The target was a DUF3052 domain-containing protein from Cellulomonas sp. WB94. Its binding site combined a helical patch, neighboring strands and a loop at the C-terminal end of the chain.

Target sequence: MATKLLLKPGAALWVSDTATLDLVGTLPAGVTRVDAISSAGVAVLRAESRAAVDALLVAHGDRLAAVPVLWVLYPKGNRADINRDSLWPLLVPHGLRPITQVSVDDVWSALRFRALKEGERQMGDNG

The starting binder was a nanobody (VHH): QVQLQESGGGLVQAGGSLRLSCAASGNIEDIVGMGWYRQAPGKEREFVAAIFSNGPTAYADSVKGRFTISRDNAKNTVYLQMNSLKPEDTAVYYCASNDGEYWGQGTQVTVSS

This is the structural model for those sequences.
Amino acid sequence: MATKLLLKPGAALWVSDTATLDLVGTLPAGVTRVDAISSAGVAVLRAESRAAVDALLVAHGDRLAAVPVLWVLYPKGNRADINRDSLWPLLVPHGLRPITQVSVDDVWSALRFRALKEGERQMGDNG
Amino acid sequence: QVQLQESGGGLVQAGGSLRLSCAASGNIEDIVGMGWYRQAPGKEREFVAAIFSNGPTAYADSVKGRFTISRDNAKNTVYLQMNSLKPEDTAVYYCASNDGEYWGQGTQVTVSS
């Protein structure tokens, strides 16, 4: 799983909790876990519910756009009160754009976001 | 793996219209968005338009109001309707998905004066 999440040897990893770390699986050599998301080369957030997303955005929302590799794990299907279509409108106002996803397992998918590029319009901004 | 196949390019007079198609195949459930980029000779590839899997669209300022992107989910196909074409729209048009993770081979659009 770590390779699919672009977690390279020696990277600085931030995770939102221990359950998130279990989903990442075996860490490459030299990966260090950091306490501050602002120090992360790769950050992995677990959006288990709408309430979890709201809490993560209160705590970290103004720092997310600066993370080089940002993943948000969300439950597949309609298993929870959050899904792919409802998740990304919550992150879009923080200057983020979804760019790809990978399947983690039967329950979880990971959606990758990046910061808007210079001159790039946000999703749905047609003037 | 996702495969993208463009069609619909050609030669058209200024003021005319053309419709490009991009059919996606393979692991289409992995697609979060599809769109169009273009590259004129000697220039960098530039963004044209995109449509995201949950519906939102985006357009470059140079094509806004003249080009319309749409999607047919049953056919996994994205369309670019190009109206009021200008000679400066001449380029190879590339279909792309997931912020350029997957690309088609390109289709030539030539707008004559």

Residues are numbered sequentially along each chain, without an antibody numbering scheme. All structures and outcomes here came from computational prediction, and real binding may differ.

At the start, the binder's CDR1 and CDR3 loops met the target's strands around I99, T100, Q101 and R114. CDR2 reached from the target's helical residues R84, D85 and W88 to its loop residues M123 and N126, and the framework also touched that loop. Each trial modified the working design, meaning the best one so far.

Trial 1 introduced N54H/N98D. In CDR2, N54 had rested against the target's D85 and W88, while N98 in CDR3 had touched target T100. The variant was predicted to bind much more weakly and was discarded. It could not be placed reliably on the target, so its contacts were unknown, and either substitution could have been responsible.

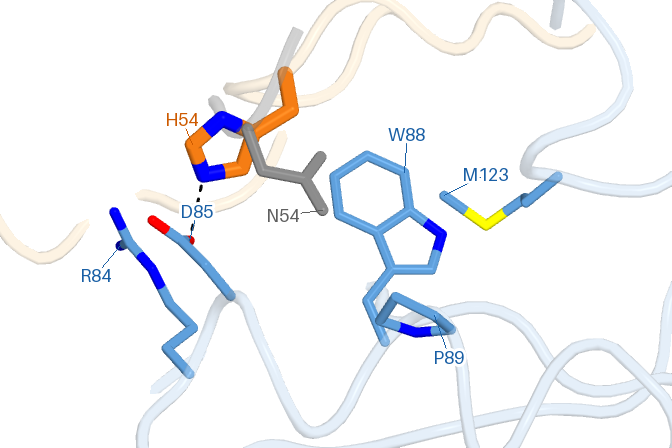
N54H is shown near target D85 and W88, with the old side chain gray, the new one orange and target residues blue. Only one of the repeated predictions is pictured each time, with dashes for its possible hydrogen bonds; the text goes by what most predictions agree on, which may be fewer bonds.

Trial 2 made P56V/A58D in CDR2, where P56 had leaned on target M123 and A58 had grazed target N126. Predicted binding stayed about the same, and the starting design was retained. V56 still touched M123, and D58 formed a salt bridge with target R97, but the binder's T57 lost its hydrogen bonds to N126. The gain and the loss may have canceled out.

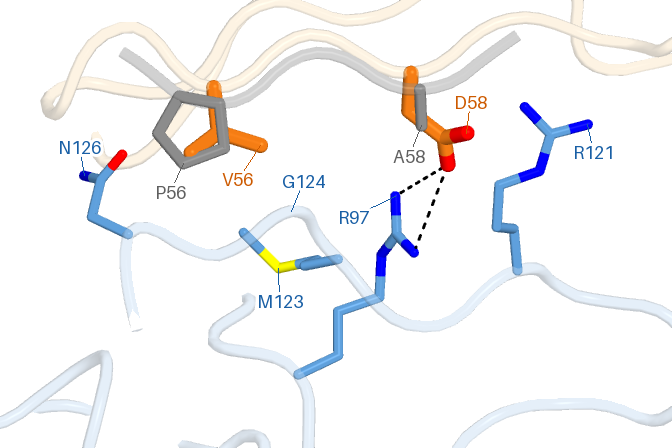
P56V/A58D is shown with target R97, M123 and N126.

Trial 3, S53V/E101T, replaced two hydrogen-bonding residues: S53 in CDR2 had bonded to target R84, and E101 in CDR3 to target T100. Much weaker binding was predicted, and the pair was dropped. No dependable complex emerged. Valine has no hydroxyl and threonine is shorter than glutamate, so losing either bond might have contributed.

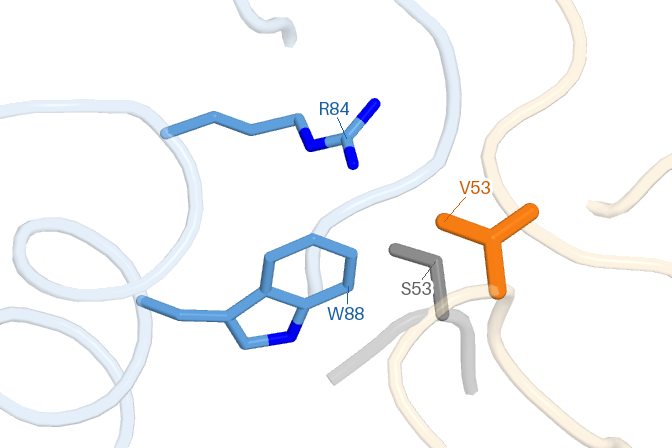
S53V is shown beside target R84 and W88.

Trial 4 tested N54E alone, at the position lying against target D85 and W88. This variant was predicted to bind far more weakly and was set aside. There was no reliable structure to inspect. Repulsion between glutamate and D85 was a plausible cause, although the site might simply have had little room for anything larger than asparagine.

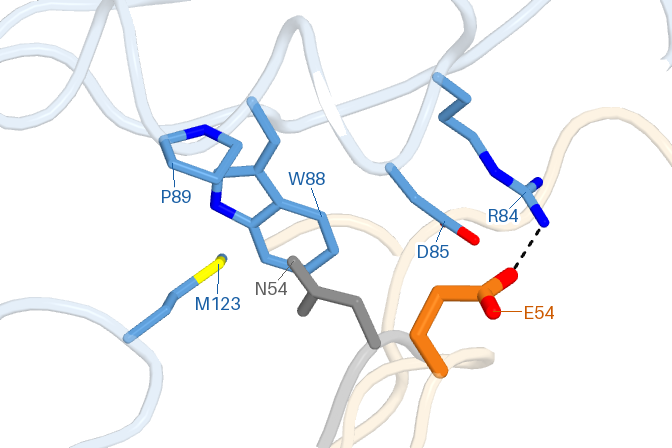
N54E is shown near target R84, D85 and W88.

Trial 5 combined G33E/F52L. G33 in CDR1 had made no consistent contact, whereas F52 in CDR2 had lain against target R97 and M123. The pair was predicted to bind more tightly and became the working design. E33 formed a salt bridge with R97, and L52 settled against target W88, P98 and M123. The binder's A58 also reached M123, though its T57 lost a backbone hydrogen bond. Giving the arginine a charged partner probably helped, but this trial alone could not separate the substitutions.

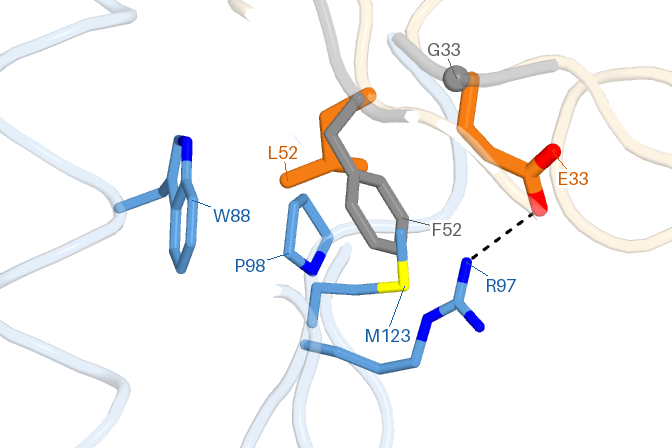
G33E/F52L is shown with target W88, R97, P98 and M123.

Trial 6 introduced D30Q/S53V/A58E. D30 in CDR1 had only brushed target Q101, S53 had bonded to target R84, and A58 had touched target M123. Binding was predicted to be weaker, so none was kept. Q30 remained peripheral, V53 leaned on target W88, and E58 lay against target R121 and M123 without forming a salt bridge. The binder's E101 also lost its bond to target T100. The added packing apparently did not make up for the lost hydrogen bonds.

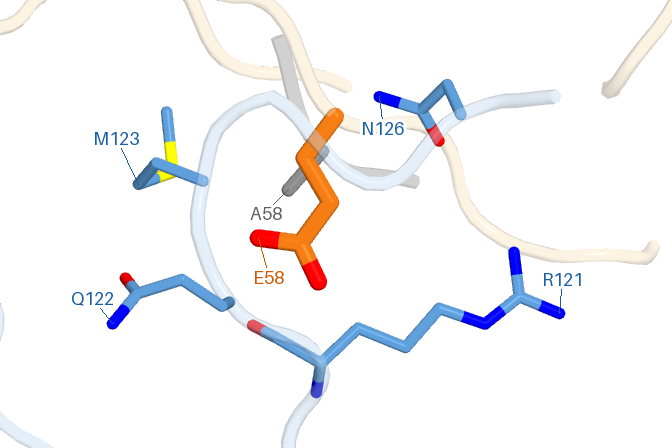
A58E is shown near target R121 and M123.

In trial 7 the substitutions were I31M/S53G/N98Y. I31 in CDR1 had grazed target R84, S53 had bonded to the same arginine, and N98 had a hydrogen bond to target T100. The prediction was for much weaker binding, and the working design stood. No trustworthy arrangement was found. Removing the serine hydroxyl or crowding T100 with a ring could each have been costly.

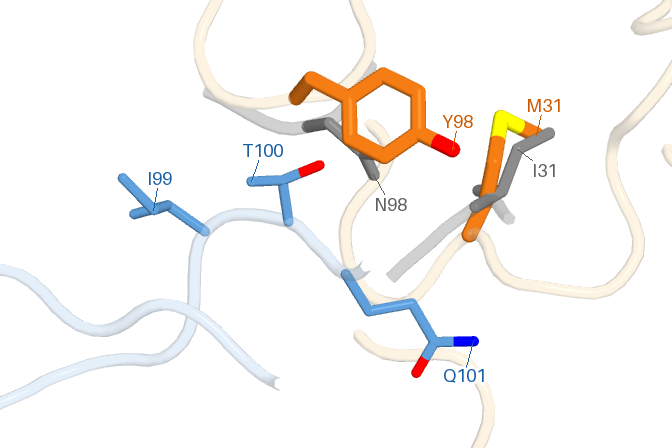
I31M/N98Y is laid onto the earlier design's pose beside target I99, T100 and Q101.

Trial 8 placed two tyrosines in CDR2 through L52Y/N54Y. L52 had contacted target W88, P98 and M123, and N54 had both touched and hydrogen-bonded to W88. Predicted to bind far more weakly, the variant was discarded. Its placement was uncertain, but two large rings may have been too much for the space around W88.

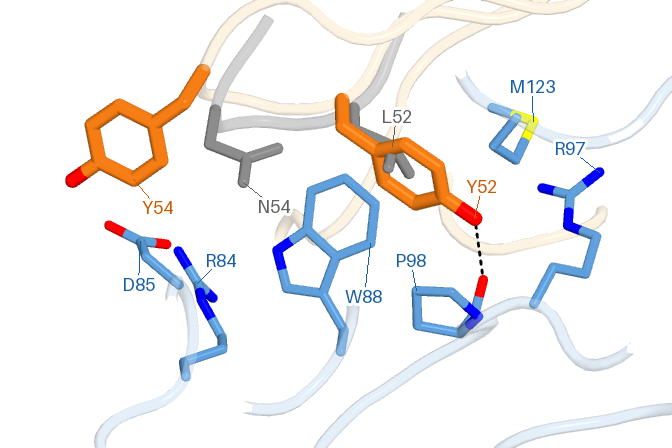
L52Y/N54Y is shown with target D85, W88, P98 and M123.

Trial 9, L52Y/N98R, changed the same leucine together with the asparagine bonded to target T100. Predicted binding again fell sharply, and neither substitution was retained. No reliable contacts could be read. A tyrosine hydroxyl might have suited the nonpolar patch poorly, but the long, charged arginine was an equally possible cause.

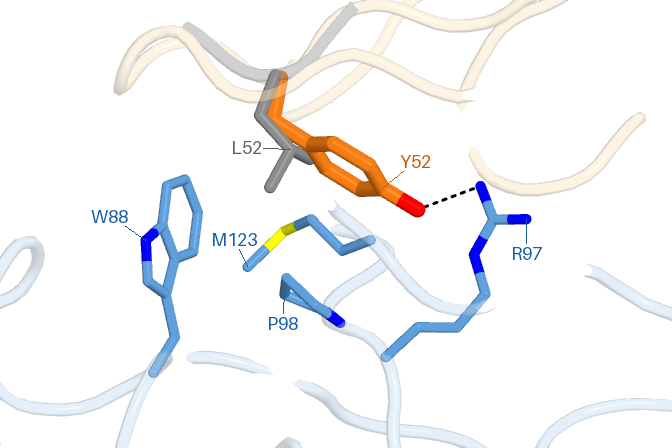
L52Y is shown among target W88, R97, P98 and M123.

Trial 10 altered every CDR with V32Y/T57D/N98P. V32 had sat against target P98, T100, Q101 and L111, T57 had bonded to target G124 and N126, and N98 to T100. The combination was predicted to bind much more weakly and was dropped. It gave no credible complex. Proline could have distorted CDR3 while removing a hydrogen bond, although the result could not be assigned to any one substitution.

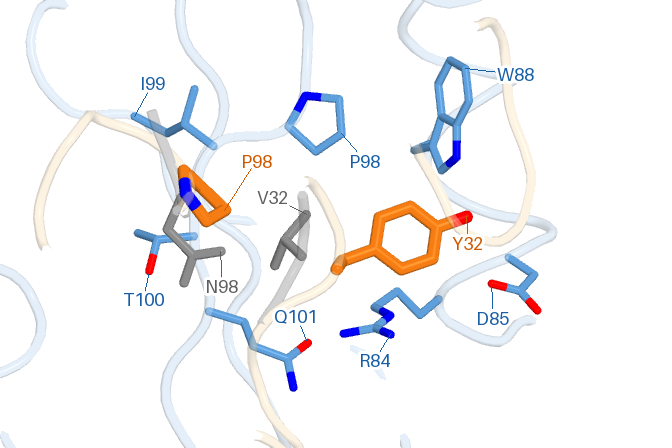
V32Y/N98P is laid onto the earlier design's pose near target P98, T100 and Q101.

Trial 11 stayed within CDR2, with I51T/N54L/P56N. I51 had grazed target M123, P56 had rested on it, and N54 had bonded to target W88. Far weaker binding was expected, leaving the working design unchanged. T51 still only brushed M123, L54 touched target D85, and N56 lay against W88, while the binder's L52 lost contact with target P98. Trading a hydrogen bond for a nonpolar group beside an aspartate may have unsettled the loop.

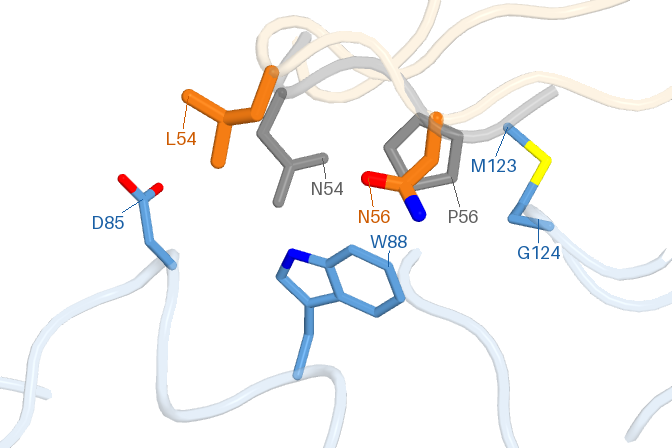
N54L/P56N is shown with target D85, W88 and M123.

Trial 12 restored the original phenylalanine through L52F, replacing the leucine that touched target W88, P98 and M123. Predicted binding was essentially unchanged, so leucine stayed. F52 contacted target R97, P98 and M123. Since either hydrophobic residue served about equally well, the gain in trial 5 most likely came from G33E.

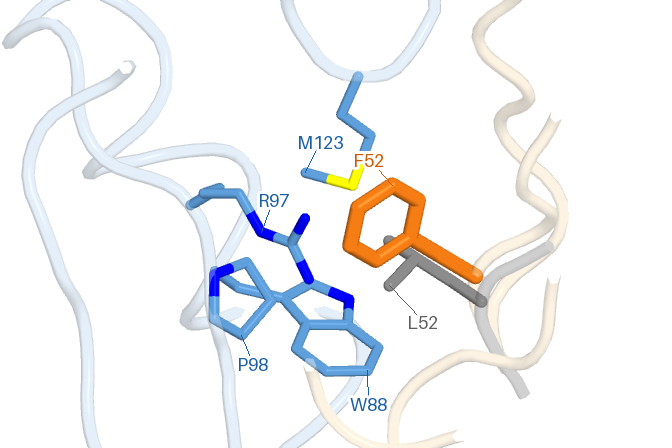
L52F is shown among target W88, R97, P98 and M123.

Trial 13 made the single substitution A50S, at a CDR2 alanine that had rested against target M123. The variant was predicted to bind more tightly and became the working design. S50 made only glancing contact with M123 and gained no new partner, so the contacts did not explain the improvement.

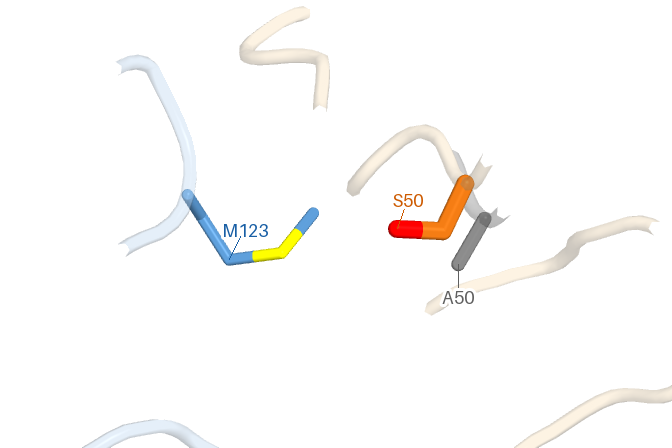
A50S is shown beside target M123.

Trial 14 introduced I51L/L52G/D99G. I51 had brushed target M123, L52 had covered target W88, P98 and M123, and D99 in CDR3 had touched target I99 and formed a salt bridge with target R114. Binding was predicted to be much weaker, and the set was rejected. L51 had no lasting contact, G52 scarcely reached M123, and G99 held R114 through a backbone hydrogen bond. New contacts elsewhere probably could not replace the lost hydrophobic packing and charge pair.

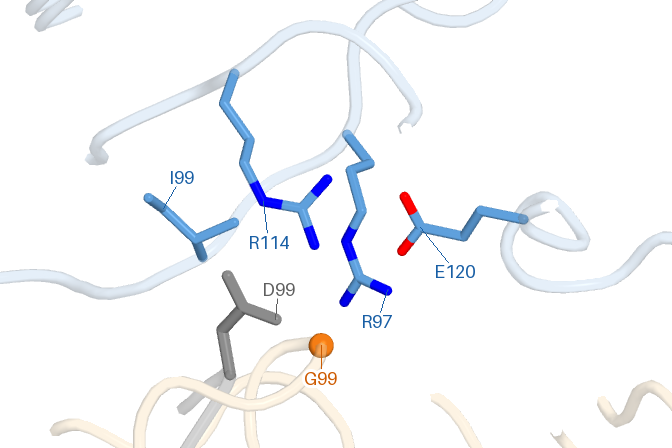
D99G is shown near target I99 and R114.

Trial 15 tested V32F/S53D/P56A. V32 had lain against target W88, P98, T100, Q101 and L111, S53 had bonded to target R84, and P56 had touched target M123. Tighter binding was predicted, and all three were carried forward. F32 left W88 but added R84 and I99 to its target contacts, D53 formed a salt bridge with R84, and A56 met W88. The binder's S50 and N54 gained hydrogen bonds to target R97 and D85, respectively, while its E29 and K64 lost hydrogen bonds. Broader packing and the new charge pair were plausible contributors, though neither was tested alone.

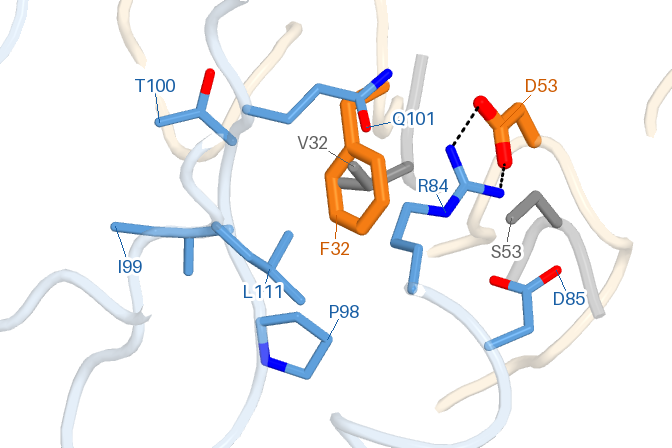
V32F/S53D is shown with target R84, P98, I99 and L111.

Trial 16 made F32Y/T57H. F32 had spanned target R84, P98 through Q101, and L111, while T57 had bonded to target G124 and N126. This variant was predicted to bind more tightly and took over as the working design. Y32 kept the same partners. H57 preserved the backbone pairing with G124, and it also lay against target D125 and bonded to its backbone. A firmer hold on that loop may have helped, although the two substitutions were not separated. Tyrosine at binder position 32 had also appeared in trial 10, illustrating why a combination's result need not apply to each member.

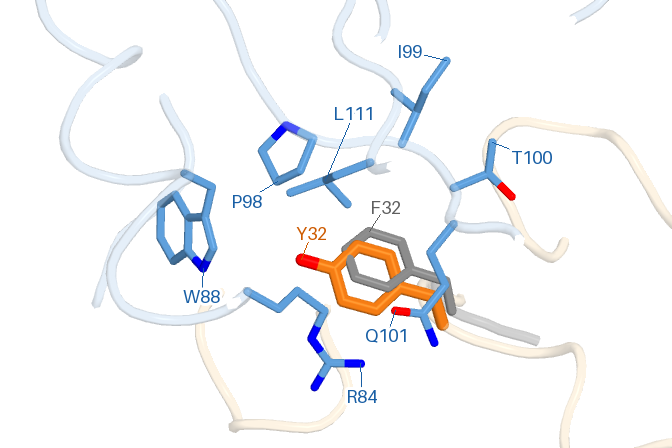
F32Y is shown with target R84, P98, T100, Q101 and L111.

Trial 17 introduced A56G/Y59E/N98S. A56 had touched target W88, M123 and G124, Y59 in CDR2 had paired backbone to backbone with target R121, and N98 had bonded to target T100. The variant was predicted to bind far more weakly and was not kept. No dependable structure resulted. Looser packing in CDR2 or a disrupted bond to T100 could have been responsible.

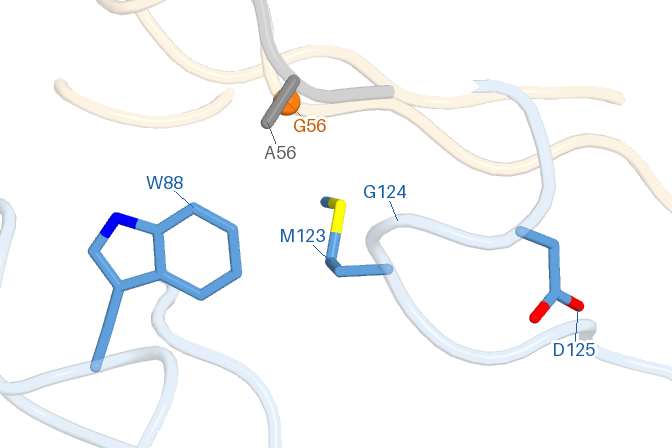
A56G is shown near target W88, M123 and G124.

The best design overall came from trial 16. It carried V32Y/G33E/A50S/F52L/S53D/P56A/T57H, had a confidently modelled interface, and was predicted to bind much more tightly than the starting nanobody.

Final sequence: QVQLQESGGGLVQAGGSLRLSCAASGNIEDIYEMGWYRQAPGKEREFVASILDNGAHAYADSVKGRFTISRDNAKNTVYLQMNSLKPEDTAVYYCASNDGEYWGQGTQVTVSS

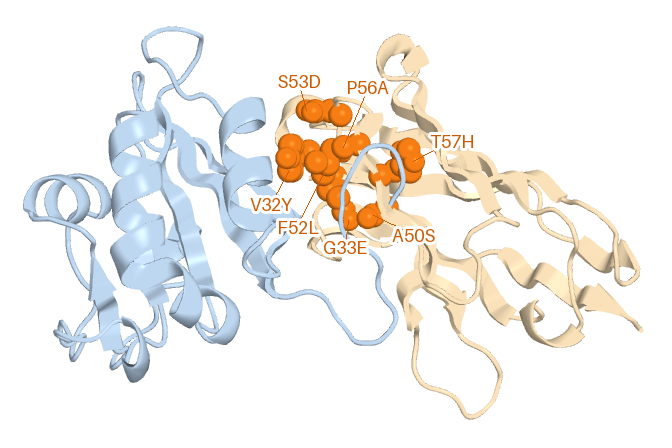
The whole final complex is shown with the target pale blue, the binder pale orange and side chains that differ from the start as orange spheres.

Taken together, the predictions favored a binder that met the target's arginines with acidic side chains: binder E33 with R97, D53 with R84, D99 with R114 and framework D61 with R121. Of these, E33 had the clearest support. Placement mattered, since the variant that reached R97 from binder position 58 brought no net gain.

Between these charges, the predictions favored an aromatic ring at binder position 32 across the target's strands, and leucine or phenylalanine at 52 against target P98 and M123. Serine was preferred to alanine at binder position 50. Alanine at 56 and histidine at 57 belonged to favorable combinations, and backbone hydrogen bonds from binder positions 57, 59 and 61 held the target's terminal loop.

The predictions also favored keeping the binder's asparagines at 54, beside target D85, and at 98, bonded to target T100. Every variant that replaced either was predicted to bind far more weakly, although only N54E was tested alone. On the less certain evidence of combined substitutions, the other choices to avoid in the binder were tyrosine or glycine at 52, valine or glycine at 53, and removal of the acid at 99.